Mutating a nanobody against a DUF4224 domain-containing protein

The target is a DUF4224 domain-containing protein from Betaproteobacteria: MTPWLSQDEIDDLCDPLTQHAAQLRFIRRLGVTVGEKPNGAPLVMRAHFEETMNPAGKKRPPAKCTPNSAGLRLAYSKG

The starting nanobody, numbered sequentially along its chain, is: DVQLQASGGGSVQAGGSLRLSCVASQNISRFLSMGWYRQVPGSQRERVALIVGVHTFYAGSVEGRFTISRDNAKNSIYLQMNNLKPEDSAVYYCRALRYRSYWGQGTQVTVSS

Predicted structure:
Amino acid sequence: MTPWLSQDEIDDLCDPLTQHAAQLRFIRRLGVTVGEKPNGAPLVMRAHFEETMNPAGKKRPPAKCTPNSAGLRLAYSKG
Amino acid sequence: DVQLQASGGGSVQAGGSLRLSCVASQNISRFLSMGWYRQVPGSQRERVALIVGVHTFYAGSVEGRFTISRDNAKNSIYLQMNNLKPEDSAVYYCRALRYRSYWGQGTQVTVSS
């Protein structure tokens, strides 16, 4: 098992976004540092993602936005 | 292996409210994301709501009416559905993502006019 999220996990997380550029933008909006693999696909370290999503000291505010193609929208949450 | 148990479906008149619950067999803080999907017969499942960390996302058709929330102490996520419409009728599934997607068995929501 590699230390980064699999492409299947990236696709499922970003569903229905299929273009790498759209997936990168979505992942960045979550406050996650994301790189690019040689083929342009998102490169996200698993430990970094898990820390960001469940941190004691997380400071990044949630963003409110509309997803590119599927009509999903980010809603502000203080929770 | 992850097991998800969805509940809270039922029949309600248009304009009504329902609250769906999904209980996971593992600590939900370990998932990359959780969410709610819905499906009517003959159609593909569609994502209705997604929660990733503190961020929430909604389908445009339910924005402002549905609210996803998480309670880590109860290993649960919820979907509060307000101002329900007949087009919201579907089987609702909870989903959790870690290495692969895990799905609950679904709970039927029926909204009559």

All structures and binding effects described here come from computational prediction, and none from laboratory measurement.

1. What does Leu32Trp + Tyr58Glu + Ala59Leu do to the starting nanobody, the initial parent? Leu32, in CDR1, rests against target Leu5, Glu9 and Phe49, while Tyr58 and Ala59 in CDR2 make no lasting contact. The design comes out far behind in the prediction, with no reliable binding arrangement. Tryptophan may be hard to fit into leucine's space, but either CDR2 mutation could also be responsible.

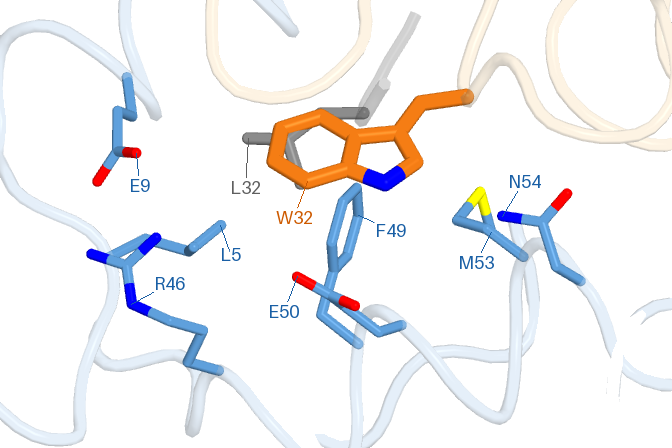
Leu32Trp near target Leu5, Glu9 and Phe49, with the old side chain gray, the new one orange and target residues blue. The close-ups each come from a single predicted structure, whose polar contacts are dashed; a bond that most other predictions lack is treated as absent in the text.

2. How does Ser29Gln + Leu32Phe + Tyr99Gly compare with the parent? Ser29 in CDR1 grazes target Asn54, and Leu32 meets target Phe49. Tyr99 in CDR3 lies against target Met1 and Arg46, and its backbone hydrogen-bonds to target Glu9. Predicted affinity decreases. Phe32 keeps leucine's partners, but Gln29 has none and Gly99 only brushes target Asp8 and Glu9. The binder shifts, gaining contacts with target Asp12 and losing some with Leu30. Removing the tyrosine ring is a plausible cost.

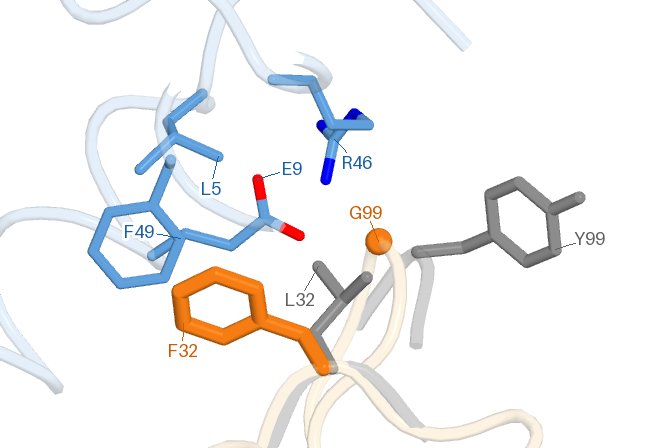
Leu32Phe and Tyr99Gly with target Leu5, Glu9, Arg46 and Phe49, the old binder overlaid on the new pose.

3. What happens with Ser29Gly + Leu32Phe + Tyr58Gly? Of the three original residues, only Leu32 is firmly against the target, at Leu5, Glu9 and Phe49. The calculation strongly disfavors the design and finds no dependable pose. Since Phe32 could be placed in design 2, the glycines are suspects, perhaps because they make their loops more flexible.

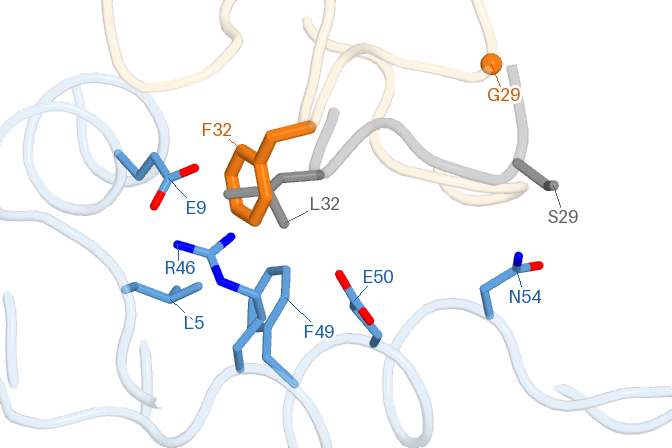
Leu32Phe and Ser29Gly beside target Leu5, Glu9, Phe49 and Asn54.

4. How does CDR2 respond to Gly53Phe + His55Leu + Tyr58Lys? Gly53 skims target Met53, His55 touches target Leu30 and hydrogen-bonds to its backbone, and Tyr58 has no stable partner. The design underperforms in silico. Phe53 reaches target Glu50, Met53 and Asn54, Leu55 moves to target Leu72, and Lys58 grazes target Tyr76. In this shifted pose, binder Val52 leaves target Leu13 and Leu30. Leucine cannot supply histidine's side-chain hydrogen bond, and the new contacts apparently do not repay the losses.

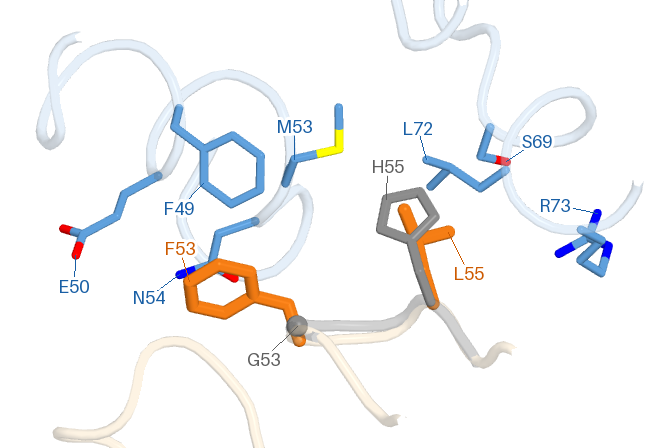
His55Leu and Gly53Phe with target Glu50, Met53, Asn54 and Leu72, the old binder overlaid on the new pose.

5. What is the effect of Leu50Ala + Phe57Tyr + Tyr58Leu, all in CDR2? Leu50 lightly touches target Leu13 and Phe26, Phe57 sits against target Phe26, Leu30 and Leu74, and Tyr58 is unengaged. Predicted affinity is essentially unchanged, and the parent is kept. Tyr57 still covers target Phe26 and Leu30, suggesting that either ring serves, while Ala50 and Leu58 have no steady partners. A shift gives binder Arg98 a salt bridge with target Glu50 but also brings it near the like-charged Arg46.

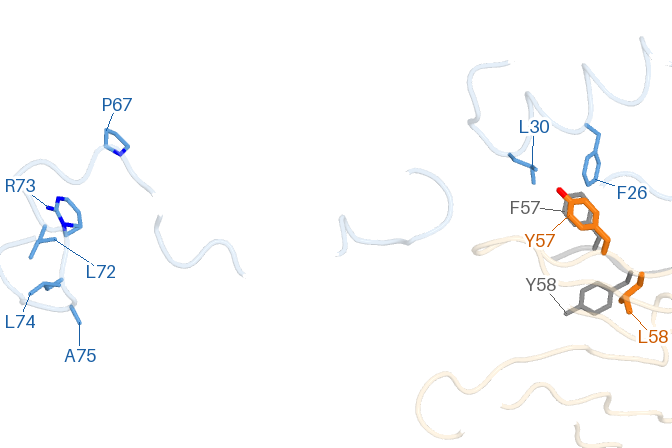
Phe57Tyr and Tyr58Leu near target Phe26, Leu30 and Leu74.

6. Where does Leu32Asn + Val52Thr + Thr56Ser lead? Leu32 contacts target Leu5, Glu9 and Phe49. In CDR2, Val52 nestles among target Leu13, Leu30, Phe49 and Met53, and Thr56 makes no lasting contact. The mutations are predicted to destabilize the complex. The binder docks differently, with Asn32 on target Phe49 and Met53, Thr52 on Met53 alone and Ser56 free. Threonine resembles valine in shape, but its hydroxyl probably suits this hydrophobic patch poorly.

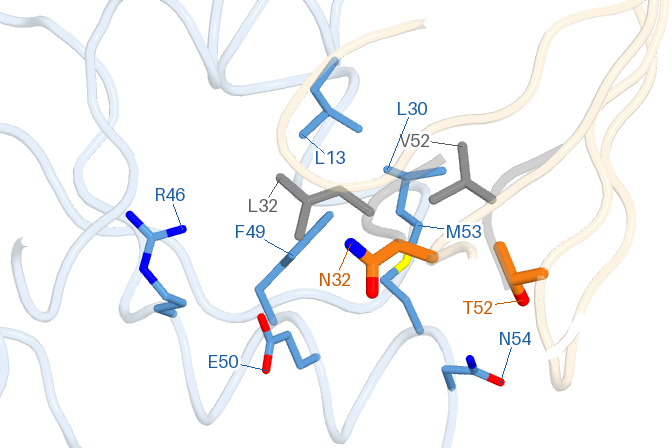
Leu32Asn and Val52Thr among target Leu13, Leu30, Phe49 and Met53.

7. How does His55Thr + Phe57Ser + Tyr58Lys fare? His55 and Phe57 both lean on target Leu30, Phe57 also reaches target Phe26 and Leu74, and Tyr58 holds nothing. It comes out behind in the prediction. Although the binder shifts, Thr55 preserves both the packing and the hydrogen bond at target Leu30. Ser57 retains only target Phe26, and Lys58 finds no partner. Losing the ring's nonpolar surface is a likely cause.

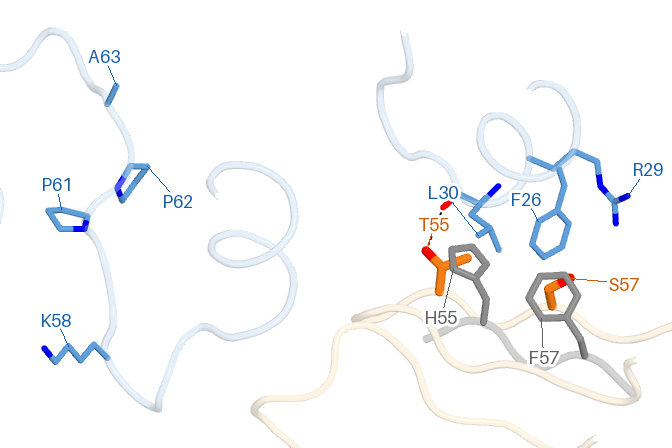
Phe57Ser and His55Thr beside target Phe26, Arg29 and Leu30.

8. What follows from Gly53Ile + Thr56Glu + Tyr58Asp? Gly53 just reaches target Met53, and the other two have no regular partners. Predicted affinity decreases sharply, and the model cannot settle on a complex. Lost contacts do not explain this. A branched residue and two added negative charges might disturb the shape of CDR2.

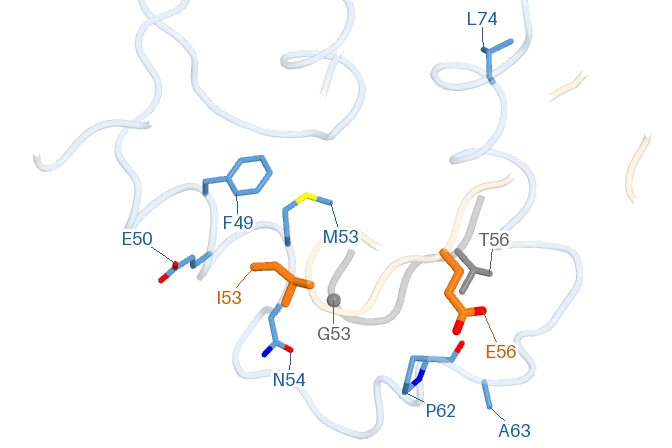
Thr56Glu and Gly53Ile near target Glu50, Met53 and Asn54.

9. What does the model make of Leu32Arg + Gly53Ile + Leu97Lys? Leu32 touches target Leu5, Glu9 and Phe49, Gly53 skims target Met53, and Leu97 in CDR3 lies along target Glu9, Asp12 and Leu13. The design underperforms badly in silico, without a credible pose. Positive charges might seem to suit the nearby acids, but both leucines also cover hydrophobic residues, where burying a charge is costly. Ile53, shared with design 8, is another suspect.

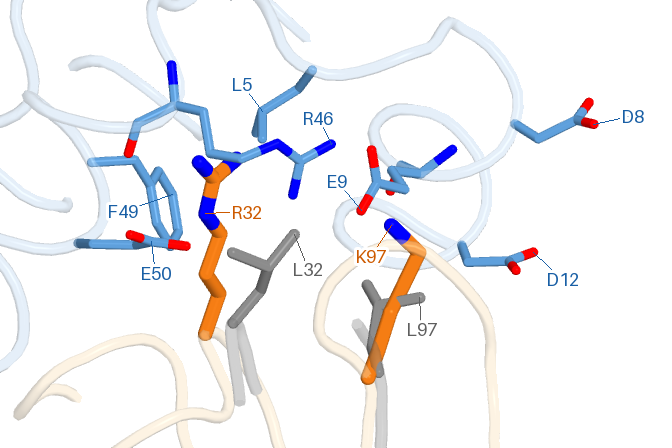
Leu32Arg and Leu97Lys overlaid on the parent's pose, near target Leu5, Glu9, Asp12 and Phe49.

10. How does Leu32Phe + Phe57Tyr + Tyr58Gly turn out? Leu32 adjoins target Phe49, Phe57 covers target Phe26, Leu30 and Leu74, and Tyr58 lacks a steady contact. The calculation heavily disfavors it and leaves its placement uncertain. Phe32 and Tyr57 have each been accommodated before, whereas Phe32 with Gly58 gave this same result in design 3. Position 58 may therefore support the loop, though no design tests it alone.

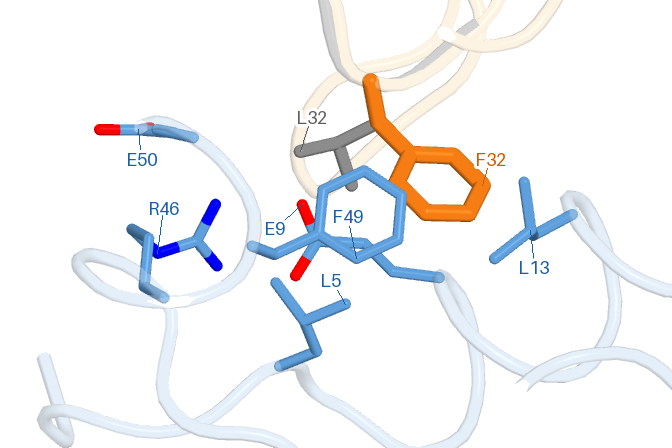
Leu32Phe overlaid on the parent's pose, beside target Leu5, Glu9 and Phe49.

11. What about Leu32Gly + Gly53Arg + Tyr99Gly? Leu32 and Tyr99 together cover target Met1, Leu5, Glu9, Arg46 and Phe49, while Gly53 grazes target Met53. The combination is predicted to destabilize the complex severely, and no trustworthy arrangement emerges. The glycines remove two packing side chains, a loss that Arg53 seems unable to offset.

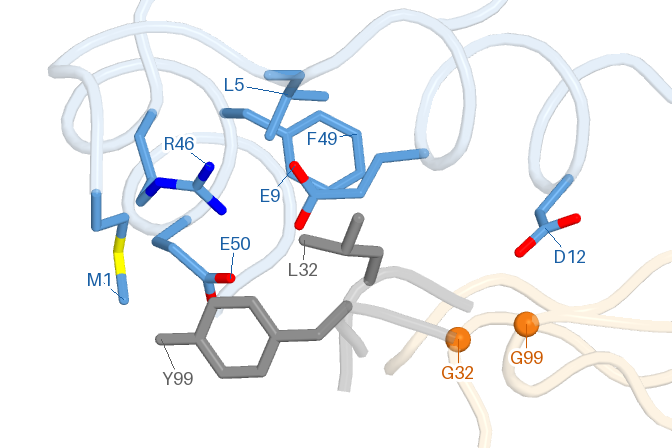
Leu32Gly and Tyr99Gly with target Met1, Leu5, Glu9, Arg46 and Phe49.

12. How does Leu32Gly + Leu50Arg + Val52Gly affect the model? Leu32 and Val52 share target Phe49, Val52 also meets target Leu13, Leu30 and Met53, and Leu50 brushes target Leu13 and Phe26. The design falls far behind in the prediction and has no well-defined pose. It probably strips the cover from the target's hydrophobic patch while setting a charge beside it.

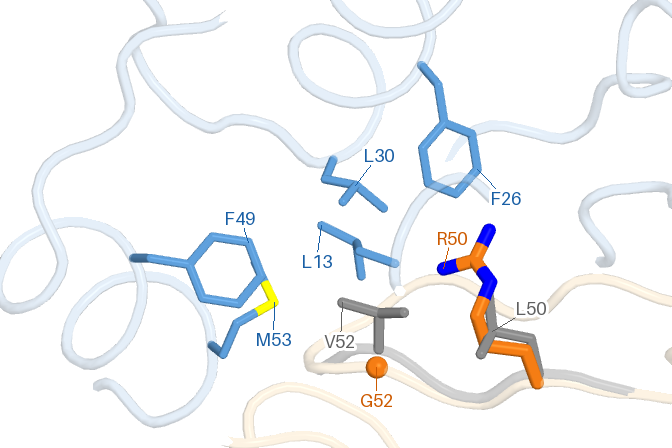
Leu50Arg and Val52Gly overlaid on the parent's pose, near target Leu13, Phe26, Leu30 and Phe49.

13. What comes of Ser33Thr + Val52Ile + Tyr58Leu? Ser33 in CDR1 lightly touches target Leu13, Val52 sits against that same leucine and its hydrophobic neighbors, and Tyr58 is free of the target. Predicted affinity drops steeply, with no convincing complex. Leu58 was tolerated in design 5, which points toward the other two mutations. Each adds only one carbon, so space around target Leu13 may be tight.

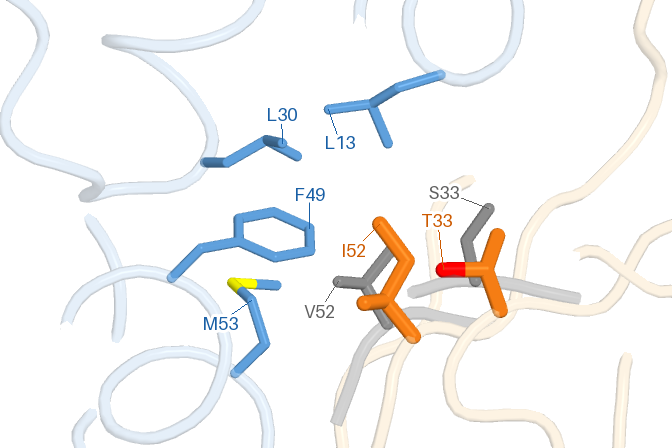
Val52Ile and Ser33Thr beside target Leu13, Leu30, Phe49 and Met53.

14. How does Val54Asp + Ala59Val + Ser101Leu compare? Val54 in CDR2 touches target Pro62, Ala59 has no partner, and Ser101 in CDR3 hydrogen-bonds to target Asp12. The design outperforms the parent in silico and replaces it. Leu101 now packs against target Asp12, Asp54 and Val59 make no lasting contact, and binder Val52 loses target Phe49. The contacts do not readily explain the gain. Leucine's broader surface may help, as may an aspartate exposed to water.

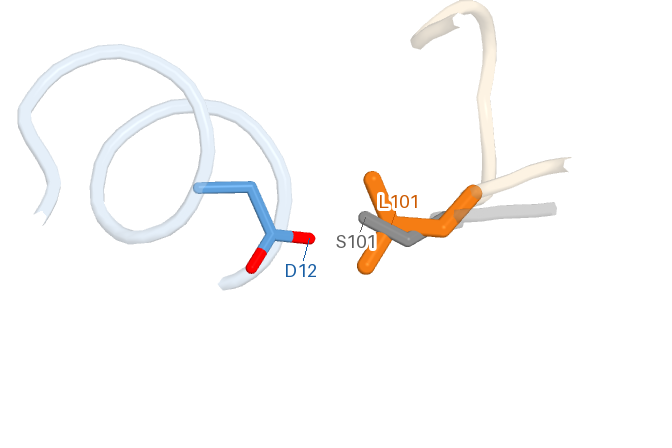
Ser101Leu next to target Asp12.

15. What does Leu32Met + Arg95Phe + Leu101Pro do to this parent? Leu32 still meets target Leu5, Glu9 and Phe49. In CDR3, Arg95 hydrogen-bonds to the backbone of target Asp12, and Leu101 rests on that residue. The design is strongly disfavored by the calculation, which cannot place it reliably. Phenylalanine cannot donate arginine's hydrogen bond and proline constrains the backbone, so the hold on target Asp12 may suffer twice.

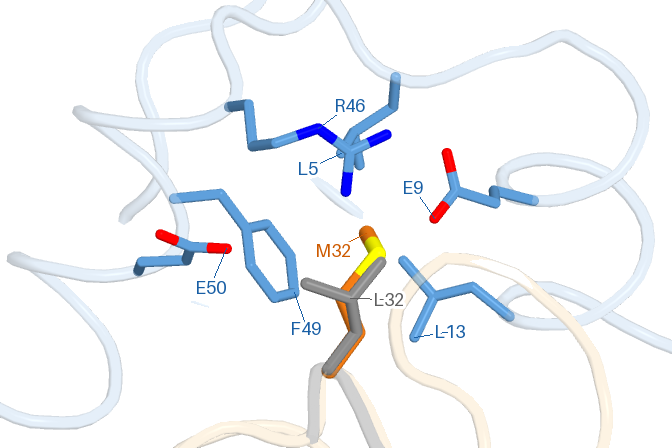
Leu32Met overlaid on the parent's pose, near target Leu5, Glu9 and Phe49.

16. What is the result of Ser29Tyr + Leu32Tyr + Leu50Thr? In this parent Ser29 hydrogen-bonds to target Asn54, Leu32 contacts target Leu5, Glu9 and Phe49, and Leu50 skims target Leu13 and Phe26. Predicted affinity increases, making this the new parent. Tyr29 lies on target Pro55, Tyr32 packs against target Phe49 and Glu50 and hydrogen-bonds to Arg46 and Glu50, and Thr50 has no steady partner. The binder shifts, bringing framework Tyr37 and Arg47 onto target Asp15 and Pro16, while Val52 loses target Met53 and Leu97 loses target Glu9. Tyr32's hydroxyl can reach charged partners in a way phenylalanine and tryptophan cannot, which may contribute, although the three mutations share the credit.

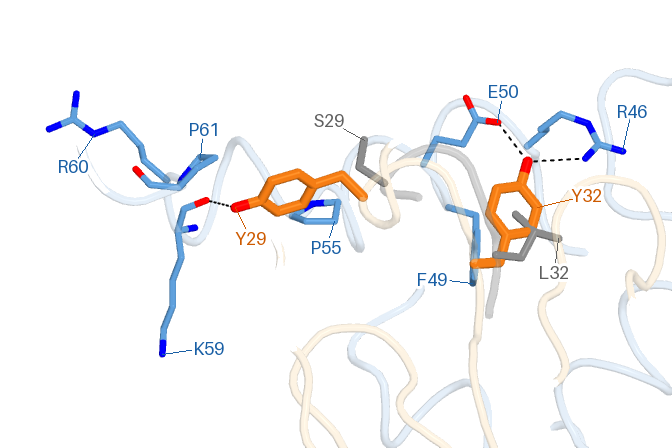
Leu32Tyr and Ser29Tyr with target Arg46, Phe49, Glu50 and Pro55.

17. How does Tyr29Lys + Arg95Lys + Leu97Ile perform? Tyr29 rests on target Pro55, Arg95 bonds to the backbone of target Asp12, and Leu97 covers target Asp12 and Leu13. It comes out far behind in the prediction. Ile97 keeps both partners, but Lys29 moves to target Ala56 and Lys95 only grazes Asp12. Binder Arg47 and Val52 also lose target Pro16 and Leu13, respectively. Positive charge alone seems insufficient at 95, where arginine's reach and bonding geometry may matter.

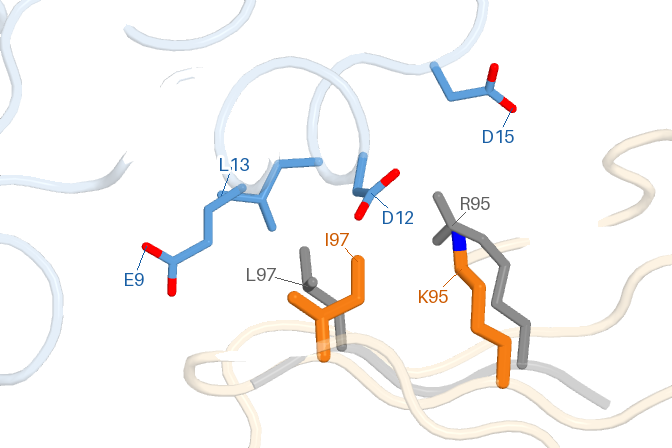
Leu97Ile and Arg95Lys beside target Glu9, Asp12, Leu13 and Asp15.

18. What happens with Tyr32Leu + Tyr99Glu + Leu101Ser? Tyr32 engages target Arg46, Phe49 and Glu50, Tyr99 contacts target Met1, Glu9 and Arg46, and Leu101 touches target Asp12. The calculation disfavors the design by a wide margin. Leu32 returns to target Leu5, Glu9 and Phe49, Ser101 is unengaged, and Glu99 merely brushes target Glu9, which may repel it. The pose shifts, breaking the hydrogen bonds from binder Tyr37 to target Asp15 and from Arg95 to target Asp12. Losing both tyrosines around target Arg46 probably outweighs a new salt bridge between binder Arg47 and target Asp15.

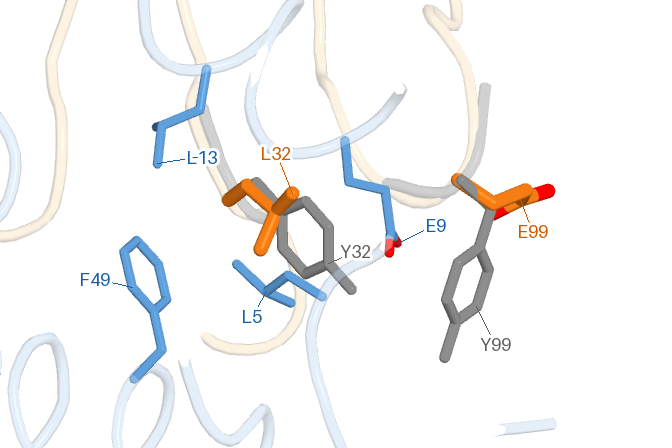
Tyr32Leu and Tyr99Glu with target Leu5, Glu9 and Phe49, the old binder overlaid on the new pose.

19. How does Ser33Thr + Val52His + Arg95Gln fare? Ser33 grazes target Leu13, Val52 sits against target Leu13 and Leu30, and Arg95 bonds to the backbone of target Asp12. The mutations are predicted to destabilize the complex greatly, leaving no reliable pose. Histidine is probably too large and polar for valine's place, and glutamine is shorter than arginine. Thr33, also present in design 13, may contribute.

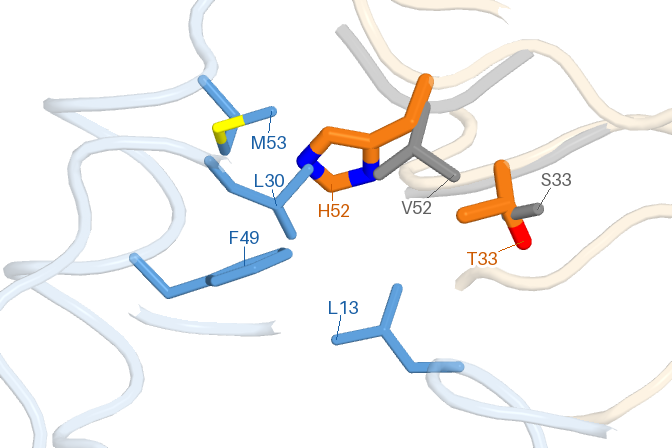
Val52His and Ser33Thr overlaid on the parent's pose, near target Leu13 and Leu30.

The best design overall is design 16, which carries Val54Asp + Ala59Val + Ser101Leu and Ser29Tyr + Leu32Tyr + Leu50Thr. It has a confidently modelled interface and comes out far ahead of the starting nanobody in the prediction.

Its sequence is: DVQLQASGGGSVQAGGSLRLSCVASQNIYRFYSMGWYRQVPGSQRERVATIVGDHTFYVGSVEGRFTISRDNAKNSIYLQMNNLKPEDSAVYYCRALRYRLYWGQGTQVTVSS

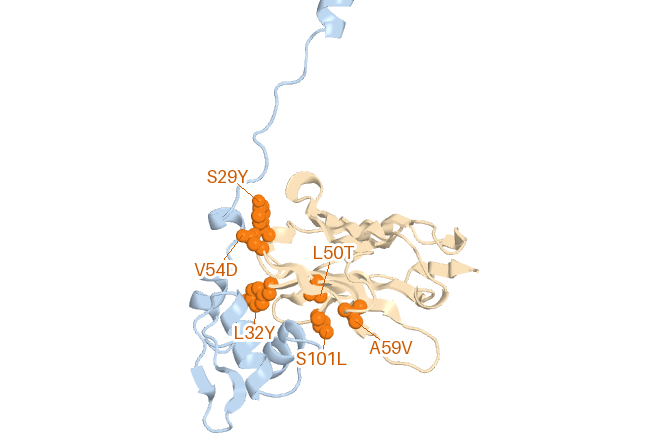
The final complex, with the target pale blue, the binder pale orange and side chains that differ from the start as orange spheres.

The predictions favor a binder that covers the target's hydrophobic Leu13, Phe26 and Leu30 with a compact valine at 52, an aromatic ring at 57 and an aliphatic residue at 97, with His55 alongside. Where the target mixes nonpolar and charged groups, they favor tyrosine: binder Tyr32 at target Arg46, Phe49 and Glu50, and Tyr99 at target Met1 and Arg46. Binder Tyr29 adds a ring against target Pro55. The target's acidic residues are met by binder Arg95 and Leu101 at Asp12, Tyr37 at Asp15 and Arg98 at Glu50.

The calculations disfavor designs that put glycine in place of packing side chains, make Val52 larger or more polar, replace Arg95 or Tyr99, or add bulk at Gly53 or Ser33. Glycine or an acid at binder position 58 also appears risky, despite its lack of steady contact. Because mutations always come in groups, each of these preferences is an inference.